# Tuning a minibinder against a RelE/ParE family toxin

Target, a type II toxin-antitoxin system toxin from Candidatus Shapirobacteria: MPKWEVVYFQSARGEKFVKSFIDEQSLKAKGKYVGMIGFLSEYGPFLTERYTKKIRHDLYEIRITGREQLRVPYTVRGNKIILLHAFKKKTQKVPPKEIQVALSRLMTLNAH

Starting binder, 93 residues: MSLREEMRELARGMLGFVLSDEADDDDELKAYFRSLARRLRIFRRNPATRERMVERVMEELSGFLADNLNATAAQMVDFFMERLFRIYRRYAR

Predicted starting complex, target first:
Amino acid sequence: MPKWEVVYFQSARGEKFVKSFIDEQSLKAKGKYVGMIGFLSEYGPFLTERYTKKIRHDLYEIRITGREQLRVPYTVRGNKIILLHAFKKKTQKVPPKEIQVALSRLMTLNAH
Amino acid sequence: MSLREEMRELARGMLGFVLSDEADDDDELKAYFRSLARRLRIFRRNPATRERMVERVMEELSGFLADNLNATAAQMVDFFMERLFRIYRRYAR
């Protein structure tokens, strides 16, 4: 088994928004995504700044490059890497709304 | 080299390139699959079968990746080999 478990955030209705987004992408974009997830599962979410970025406390993002620029915000709980959101970066500036979606989902996980 | 061993090498090559950072889009990926398949004896002299295999592999691989977020490399190669054998038998005759 991998050292780290990558899982999808699920809404109260069981919706896996990140999976749905990735399923719509090209084969090569999916391949890069799966390759990066494998890397994170093996080496952990904190090994290298080249592939990930800390956005805020408890909020990080995976960076996938190529013809399509994808970003996948995530958080870490124990040995789980929880994928919160996914989007295409279409401009040089990341829209604040994408970060707000990820923060909203993070708050849902923290609500007890 | 046996047919099984050749298929395993093909599966490893295709999957490794799929998962890497190297290709920018599906057209580059398809070109690489063609190039790799042409180098193997089982596909070298049958271009119609080779092209059908590449097309079908790309279709099936897309669904496979979406469903196998946490699969090990060995599991992915084994899954991919099963698909390649099925495709080969269907189109090589």

The site centers on a target helix bearing L27, K28, K30, G31 and V34. Binder L29, M58 and L61 surround target L27, while binder L19 and L65 cover target V34. At the edges, binder D25 and D67 pair with target R67 and K19, and binder L69 and N70 meet a target strand at V6.

All structures and binding effects here are computed predictions, not measurements. Each design is compared with the parent sequence, the best so far. Residues belong to the binder unless labeled as the target's.

## 1. V18P and L65F

V18 makes a backbone hydrogen bond with target K28, and L65 rests against target K30 and V34. Computed against the parent sequence, the pair is strongly negative for binding. No reliable complex emerges. Proline may distort the first helix, or phenylalanine may crowd the interface.

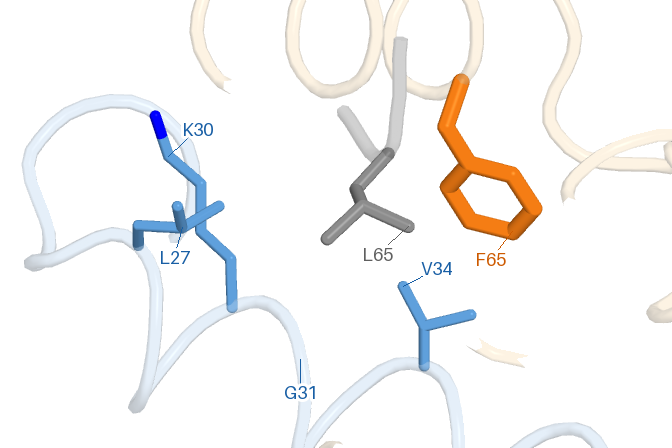
L65F overlaid on the parent pose near target K30 and V34, with the old side chain gray, the new one orange and target residues blue. Dashes in these pictures mark polar contacts in a single prediction; a bond that most other predictions lack is treated as absent in the text.

## 2. D26S and D67E

D26 hydrogen bonds to the backbone of target L27 and K28, while D67 pairs with target K19. In our computational screen, these mutations are predicted to weaken binding sharply, leaving the pose uncertain. Aspartate suits the exposed amides at the start of a helix, and serine may cap them poorly.

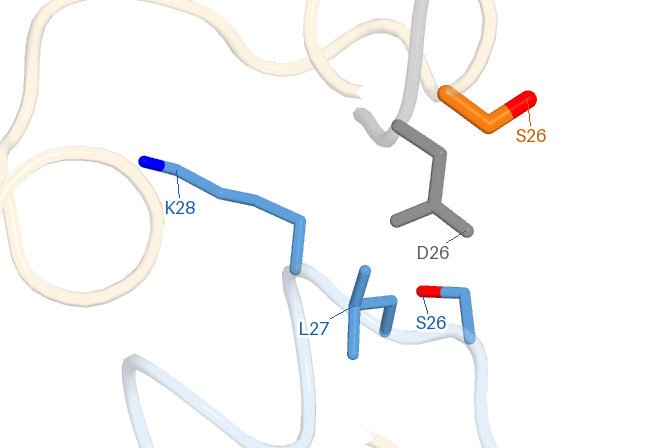
D26S beside target S26, L27 and K28.

## 3. Y32V, N46D and M76Q

None of the original residues touches the target consistently. In this variant, the binder's predicted hold is far weaker, with no dependable pose. Direct contacts do not explain the loss, though the binder's own fold may suffer.

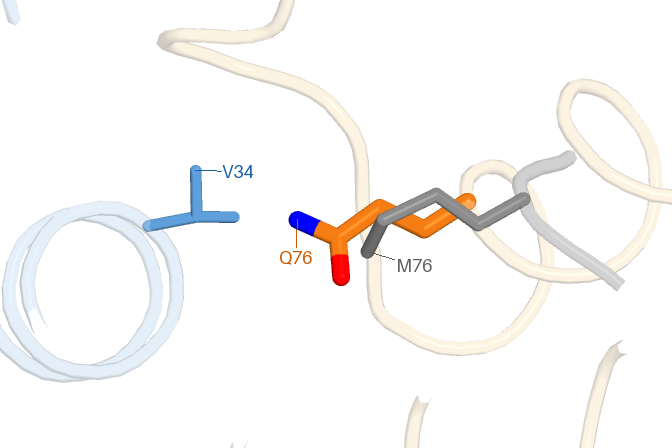
M76Q near target V34.

## 4. M58Y and L61Y

M58 and L61 both press against target L27. With two tyrosines there, the binder is expected to end up binding much worse. Its placement becomes uncertain, perhaps because rigid rings with polar tips fit poorly around that leucine.

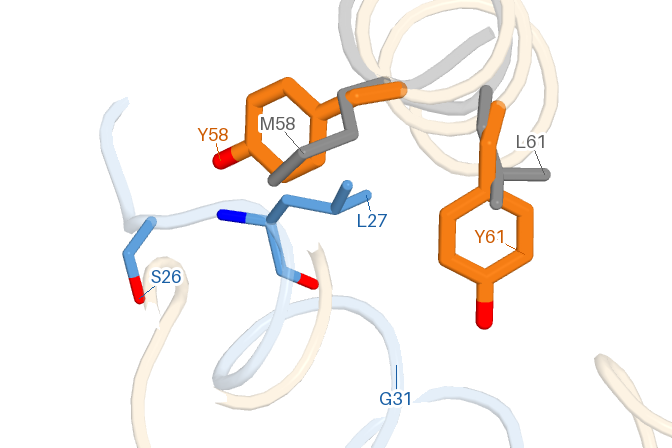
M58Y and L61Y overlaid on the parent pose near target S26, L27 and G31.

## 5. L19Y and D26T

L19 lies across target G31, V34 and G35, and D26 caps the same helix. Predicted binding by this variant trails far behind that of the parent sequence. No convincing pose forms, which could reflect the missing carboxylate, the added ring or both.

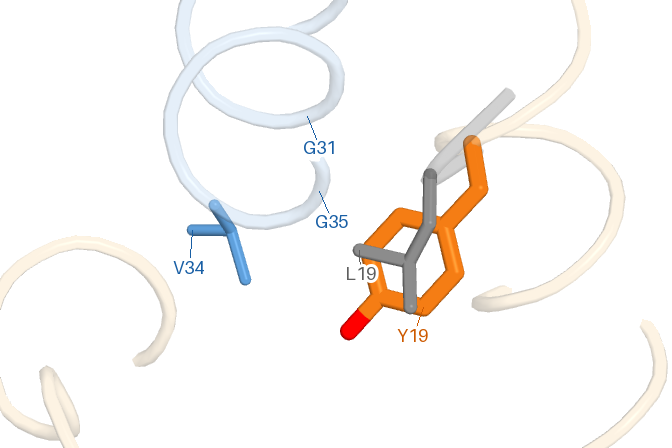
L19Y facing target G31, V34 and G35.

## 6. D24E and M58W

D24 only grazes the target, including its K32 and R67, and M58 contacts target L27. The computed comparison is essentially flat for binding, so neither mutation is kept. E24 forms a salt bridge with target R67, and W58 stays on target L27, suggesting room for bulk. D21 gains salt bridges to target K28 and K32, but F17 and V18 lose their backbone hydrogen bonds to target K28, possibly cancelling the gains.

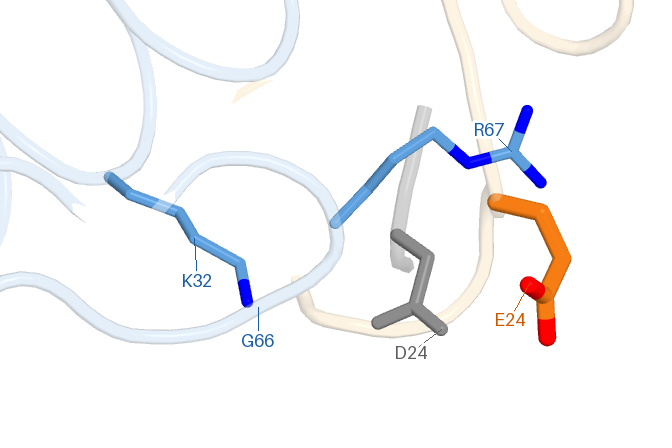
D24E near target K32, G66 and R67.

## 7. D24G and L65R

D24 sits at the fringe of the site, while L65 covers target K30 and V34. Our screen predicts that these mutations weaken binding greatly, and it finds no trustworthy pose. Arginine brings positive charge beside a target lysine and may be repelled, while glycine may loosen the loop.

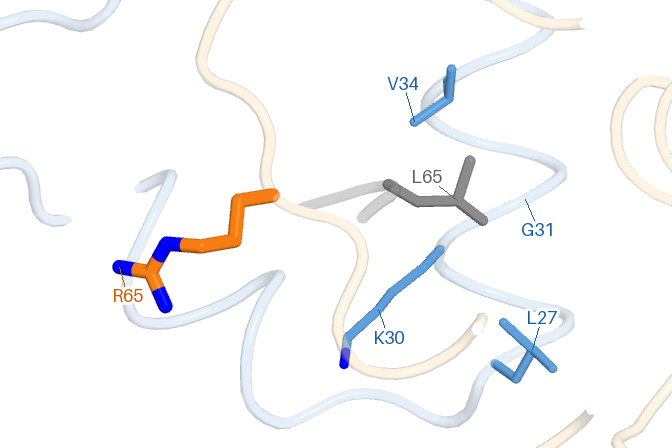
L65R overlaid on the parent pose near target K30 and V34.

## 8. L19W and N70L

L19 covers target G31, V34 and G35, and N70 hydrogen bonds to the backbone of target V6. In this variant, the modelled hold is weaker. W19 keeps the same neighbors, while L70 trades the hydrogen bond for packing against target V6 and Y8. L69 shifts off target Y8 and I37, and D67 loses its salt bridge, so disruption along this edge is a plausible cause.

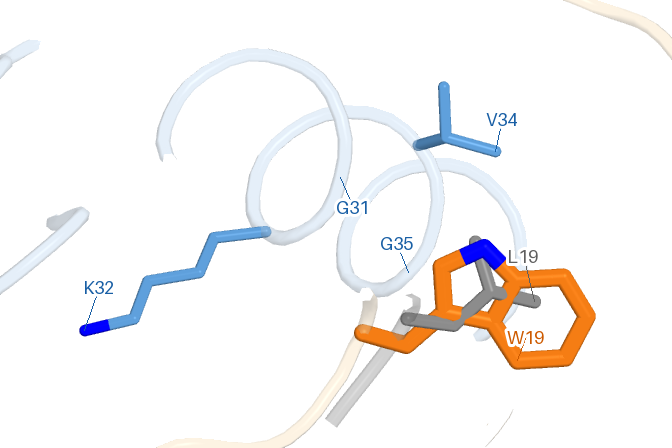
L19W facing target G31, K32, V34 and G35.

## 9. D25Y, D26N and N70V

D25 pairs with target R67, while D26 and N70 hydrogen bond to the target's backbone. As for this trio, the binder ends up with far worse predicted binding and no settled pose. Removing two negative charges and an amide probably costs too much polar anchoring.

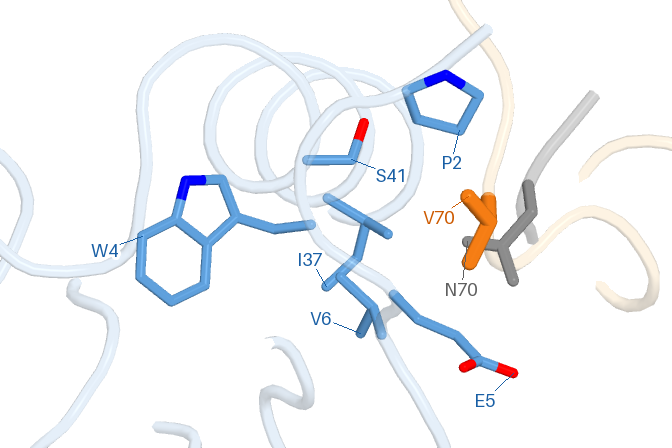
N70V near target W4, E5, V6 and I37.

## 10. V18T, A23R and L65K

V18 and A23 meet target K28, A23 also bonds through its backbone to target K32, and L65 touches target K30 and V34. Modelled binding falls far short of the parent sequence's. No clear pose appears, perhaps because the new positive charges face a lysine-rich surface.

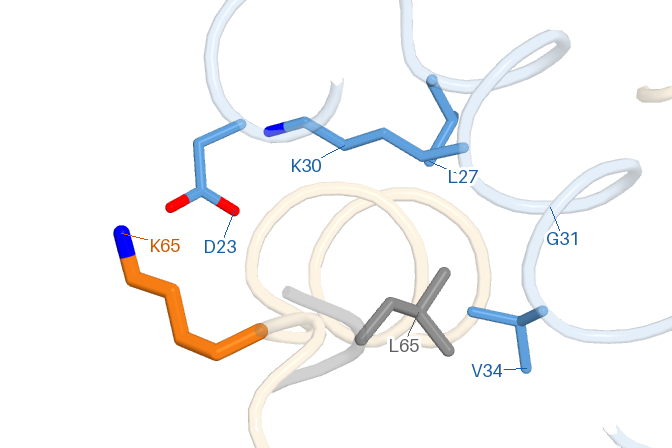
L65K near target D23, K30 and V34.

## 11. L19Q and A66S

L19 spans target G31, V34 and G35, while A66 only brushes target Y8, K19 and D23. Computed against the parent sequence, the pair is positive for binding, and both mutations are carried forward.

Q19 stays over the two target glycines, and S66 hydrogen bonds to target D23 and K30. V18 adds packing against target L27 and G31, and D21 pairs with target K32, although D67 loses its salt bridge. The new hydroxyl plausibly helps by engaging nearby charged groups, but neither mutation is tested alone.

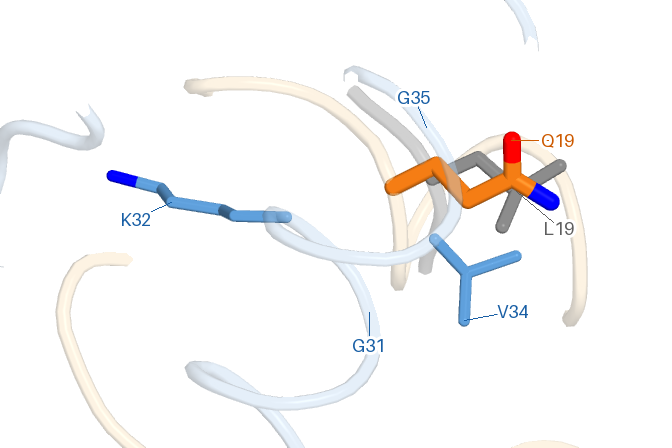
L19Q facing target G31, K32, V34 and G35.

## 12. L29V and L61A

Both leucines lean on target L27. In our screen, shortening them is predicted to weaken binding. V29 moves to target K28, and A61 still reaches target L27. L69 gains contact with target V6, while M76 loses a contact the parent sequence makes with target V34. Thinner packing around target L27 may be responsible.

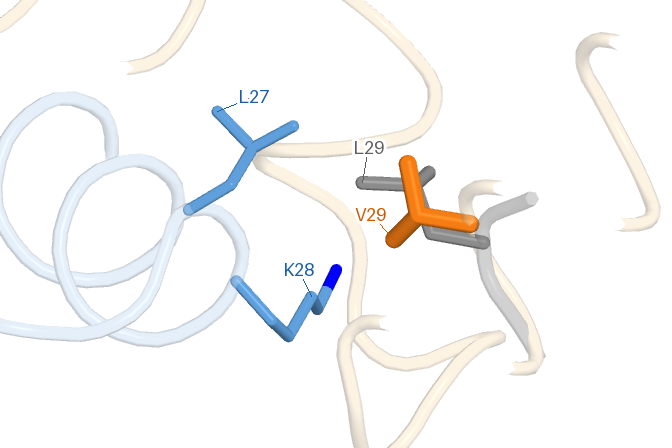
L29V beside target L27 and K28.

## 13. Q19D, D25L and L29P

Q19 covers target G31 and G35, D25 pairs with target R67, and L29 touches target L27. Here the computed hold is much weaker, with no credible pose. Leucine cannot form the salt bridge, proline may disturb the second helix, and aspartate may be costly to bury.

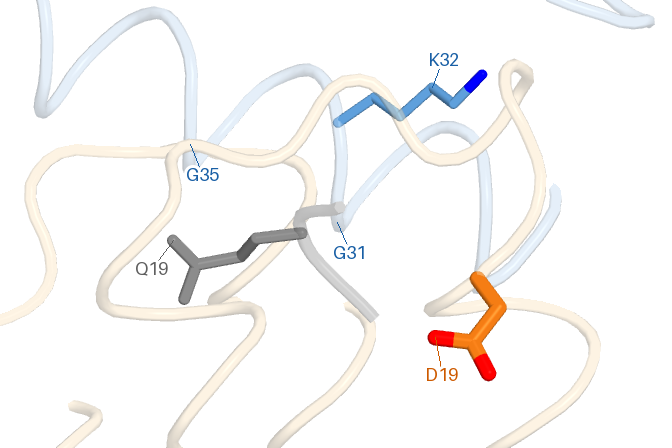
Q19D overlaid on the parent pose near target G31, K32 and G35.

## 14. L29V, A37L and E55A

L29 contacts target L27, whereas A37 and E55 have no lasting target contact. With these mutations, the binder is predicted to end up binding better, and all three join the parent sequence.

V29 again moves to target K28, while L37 and A55 stay off the interface. L69 exchanges target Y33 for target V6 and V7, and D21 loses its salt bridge. The contrast with design 12 casts suspicion on L61A there, although L37 and A55 might instead compensate for V29 by stabilizing the binder's helices.

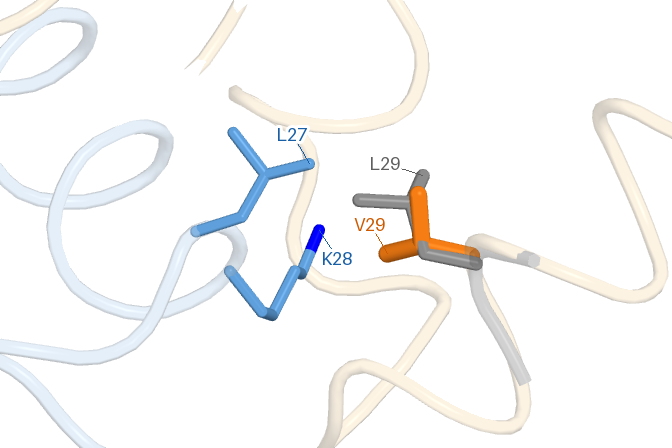
L29V with target L27 and K28.

## 15. V18R and D25Y

V18 nestles against target L27 and G31 and makes backbone hydrogen bonds with target K28 and K32. D25 pairs with target R67. Expected binding lags far behind that of the parent sequence, and the pose is unresolved. Both mutations add bulk and make the binder more positive, which likely suits this basic patch poorly.

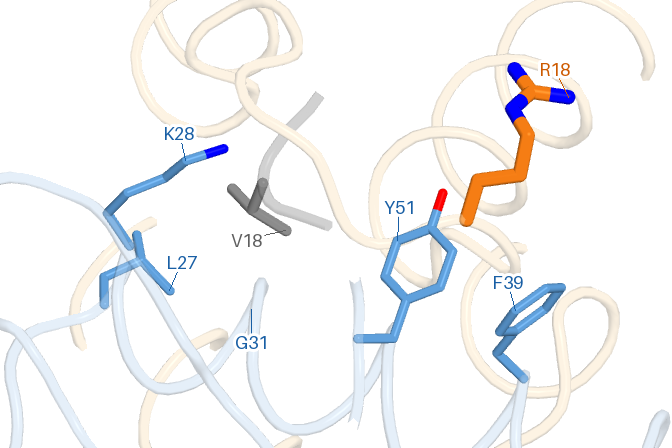
V18R overlaid on the parent pose near target L27, K28 and G31.

## 16. D21N and S62L

D21 now only skims target K32, and S62 hydrogen bonds to target K30. The computed comparison is negative for binding. N21 remains peripheral, while L62 keeps a backbone hydrogen bond and lies against target L27 and K30. The added packing may not repay the loss of serine's side-chain bond or aspartate's charge.

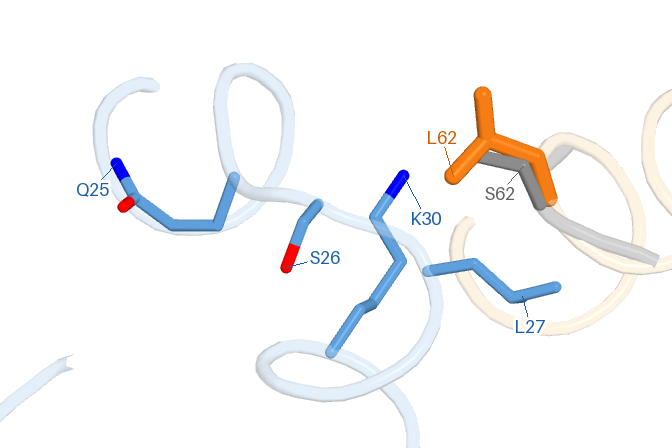
S62L near target S26, L27 and K30.

## 17. N46D and N68A

Neither loop asparagine has a steady target partner. Our screen predicts that these mutations strengthen binding, and both are kept. A68 settles against target V34, while D46 stays off the interface. N70 gains packing against target E5, L69 leaves target V7, and D25 holds target R67 by its salt bridge alone. A methyl group against valine is a plausible benefit, though D46 could also contribute.

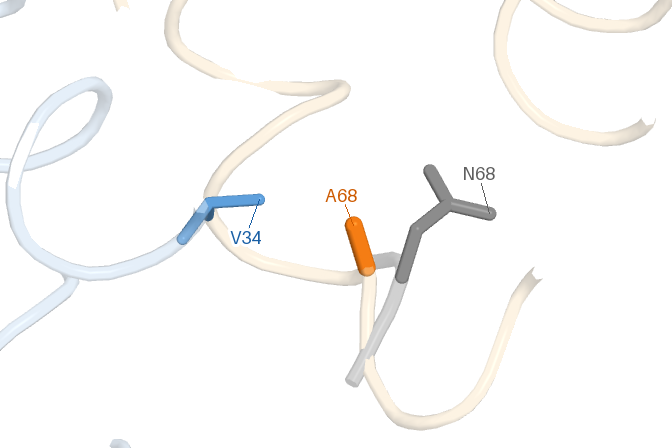
N68A beside target V34.

## 18. D25Y and D26Y

D25 pairs with target R67, and D26 bonds to the backbone of target L27 and K28. In the double tyrosine variant, the predicted hold is far weaker. No well-defined complex results, probably because the rings replace neither the salt bridge nor the helix cap.

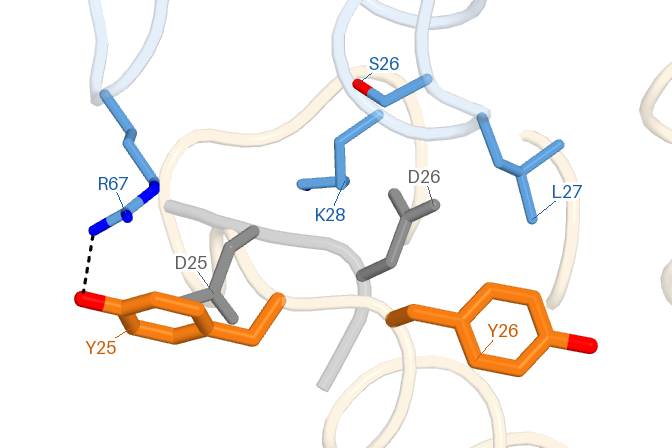
D25Y and D26Y near target S26, L27, K28 and R67.

## 19. S20G and A71L

S20 makes a backbone hydrogen bond with target K28, and A71 has no persistent target contact. As for this pair, the binder ends up with better predicted binding, and both are retained. G20 preserves the bond, and L71 gains no steady contact. The contacts do not explain the gain, though glycine might ease the loop's turn.

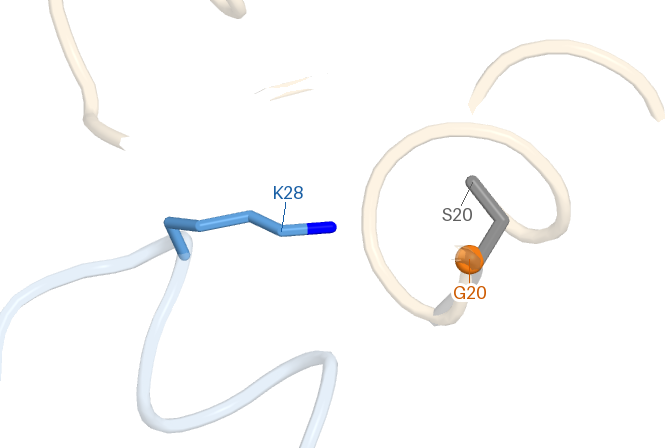
S20G beside target K28.

## What the target wants from a binder

The best sequence overall is design 19: MSLREEMRELARGMLGFVQGDEADDDDEVKAYFRSLLRRLRIFRRDPATRERMVARVMEELSGFLSDALNLTAAQMVDFFMERLFRIYRRYAR

It carries L19Q, S20G, L29V, A37L, N46D, E55A, A66S, N68A and A71L, and is predicted to bind far better than the starting binder, with a confidently modelled interface.

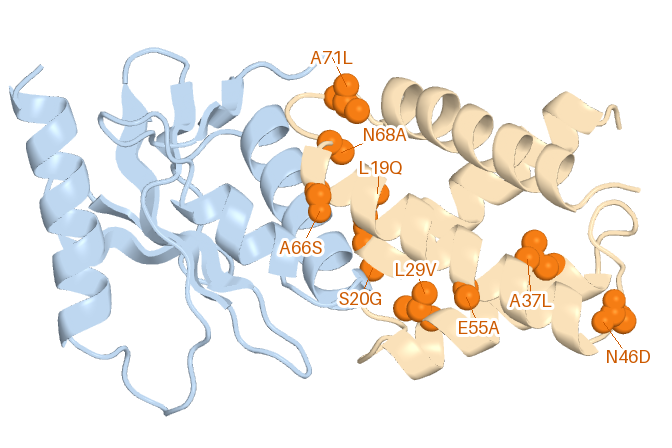
The final complex, with the target pale blue, the binder pale orange and side chains that differ from the start as orange spheres.

The predictions favor nonpolar cover for the target helix: M58 and L61 on target L27, V18 on target G31, and L65 and M76 on target V34. Neutral glutamine at position 19 fits over target G31 and G35, and small residues suit positions 20 and 68.

Around that center, they favor short polar side chains. D26 caps the target helix, S62 and S66 engage target K30, S66 also reaches target D23, and N70 bonds to the target strand beside the nonpolar L69. D21, D25 and D67 pair with target K32, R67 and K19, while the backbone at positions 17, 18 and 20 holds target K28.

Because mutations come in groups, individual effects remain inferences. Still, the predictions argue against replacing D25, D26 or N70, putting positive charge at 18 or 65, aromatic rings at 19, 61 or 65, or proline in the interface helices, and trading a hydrogen bond for nonpolar bulk.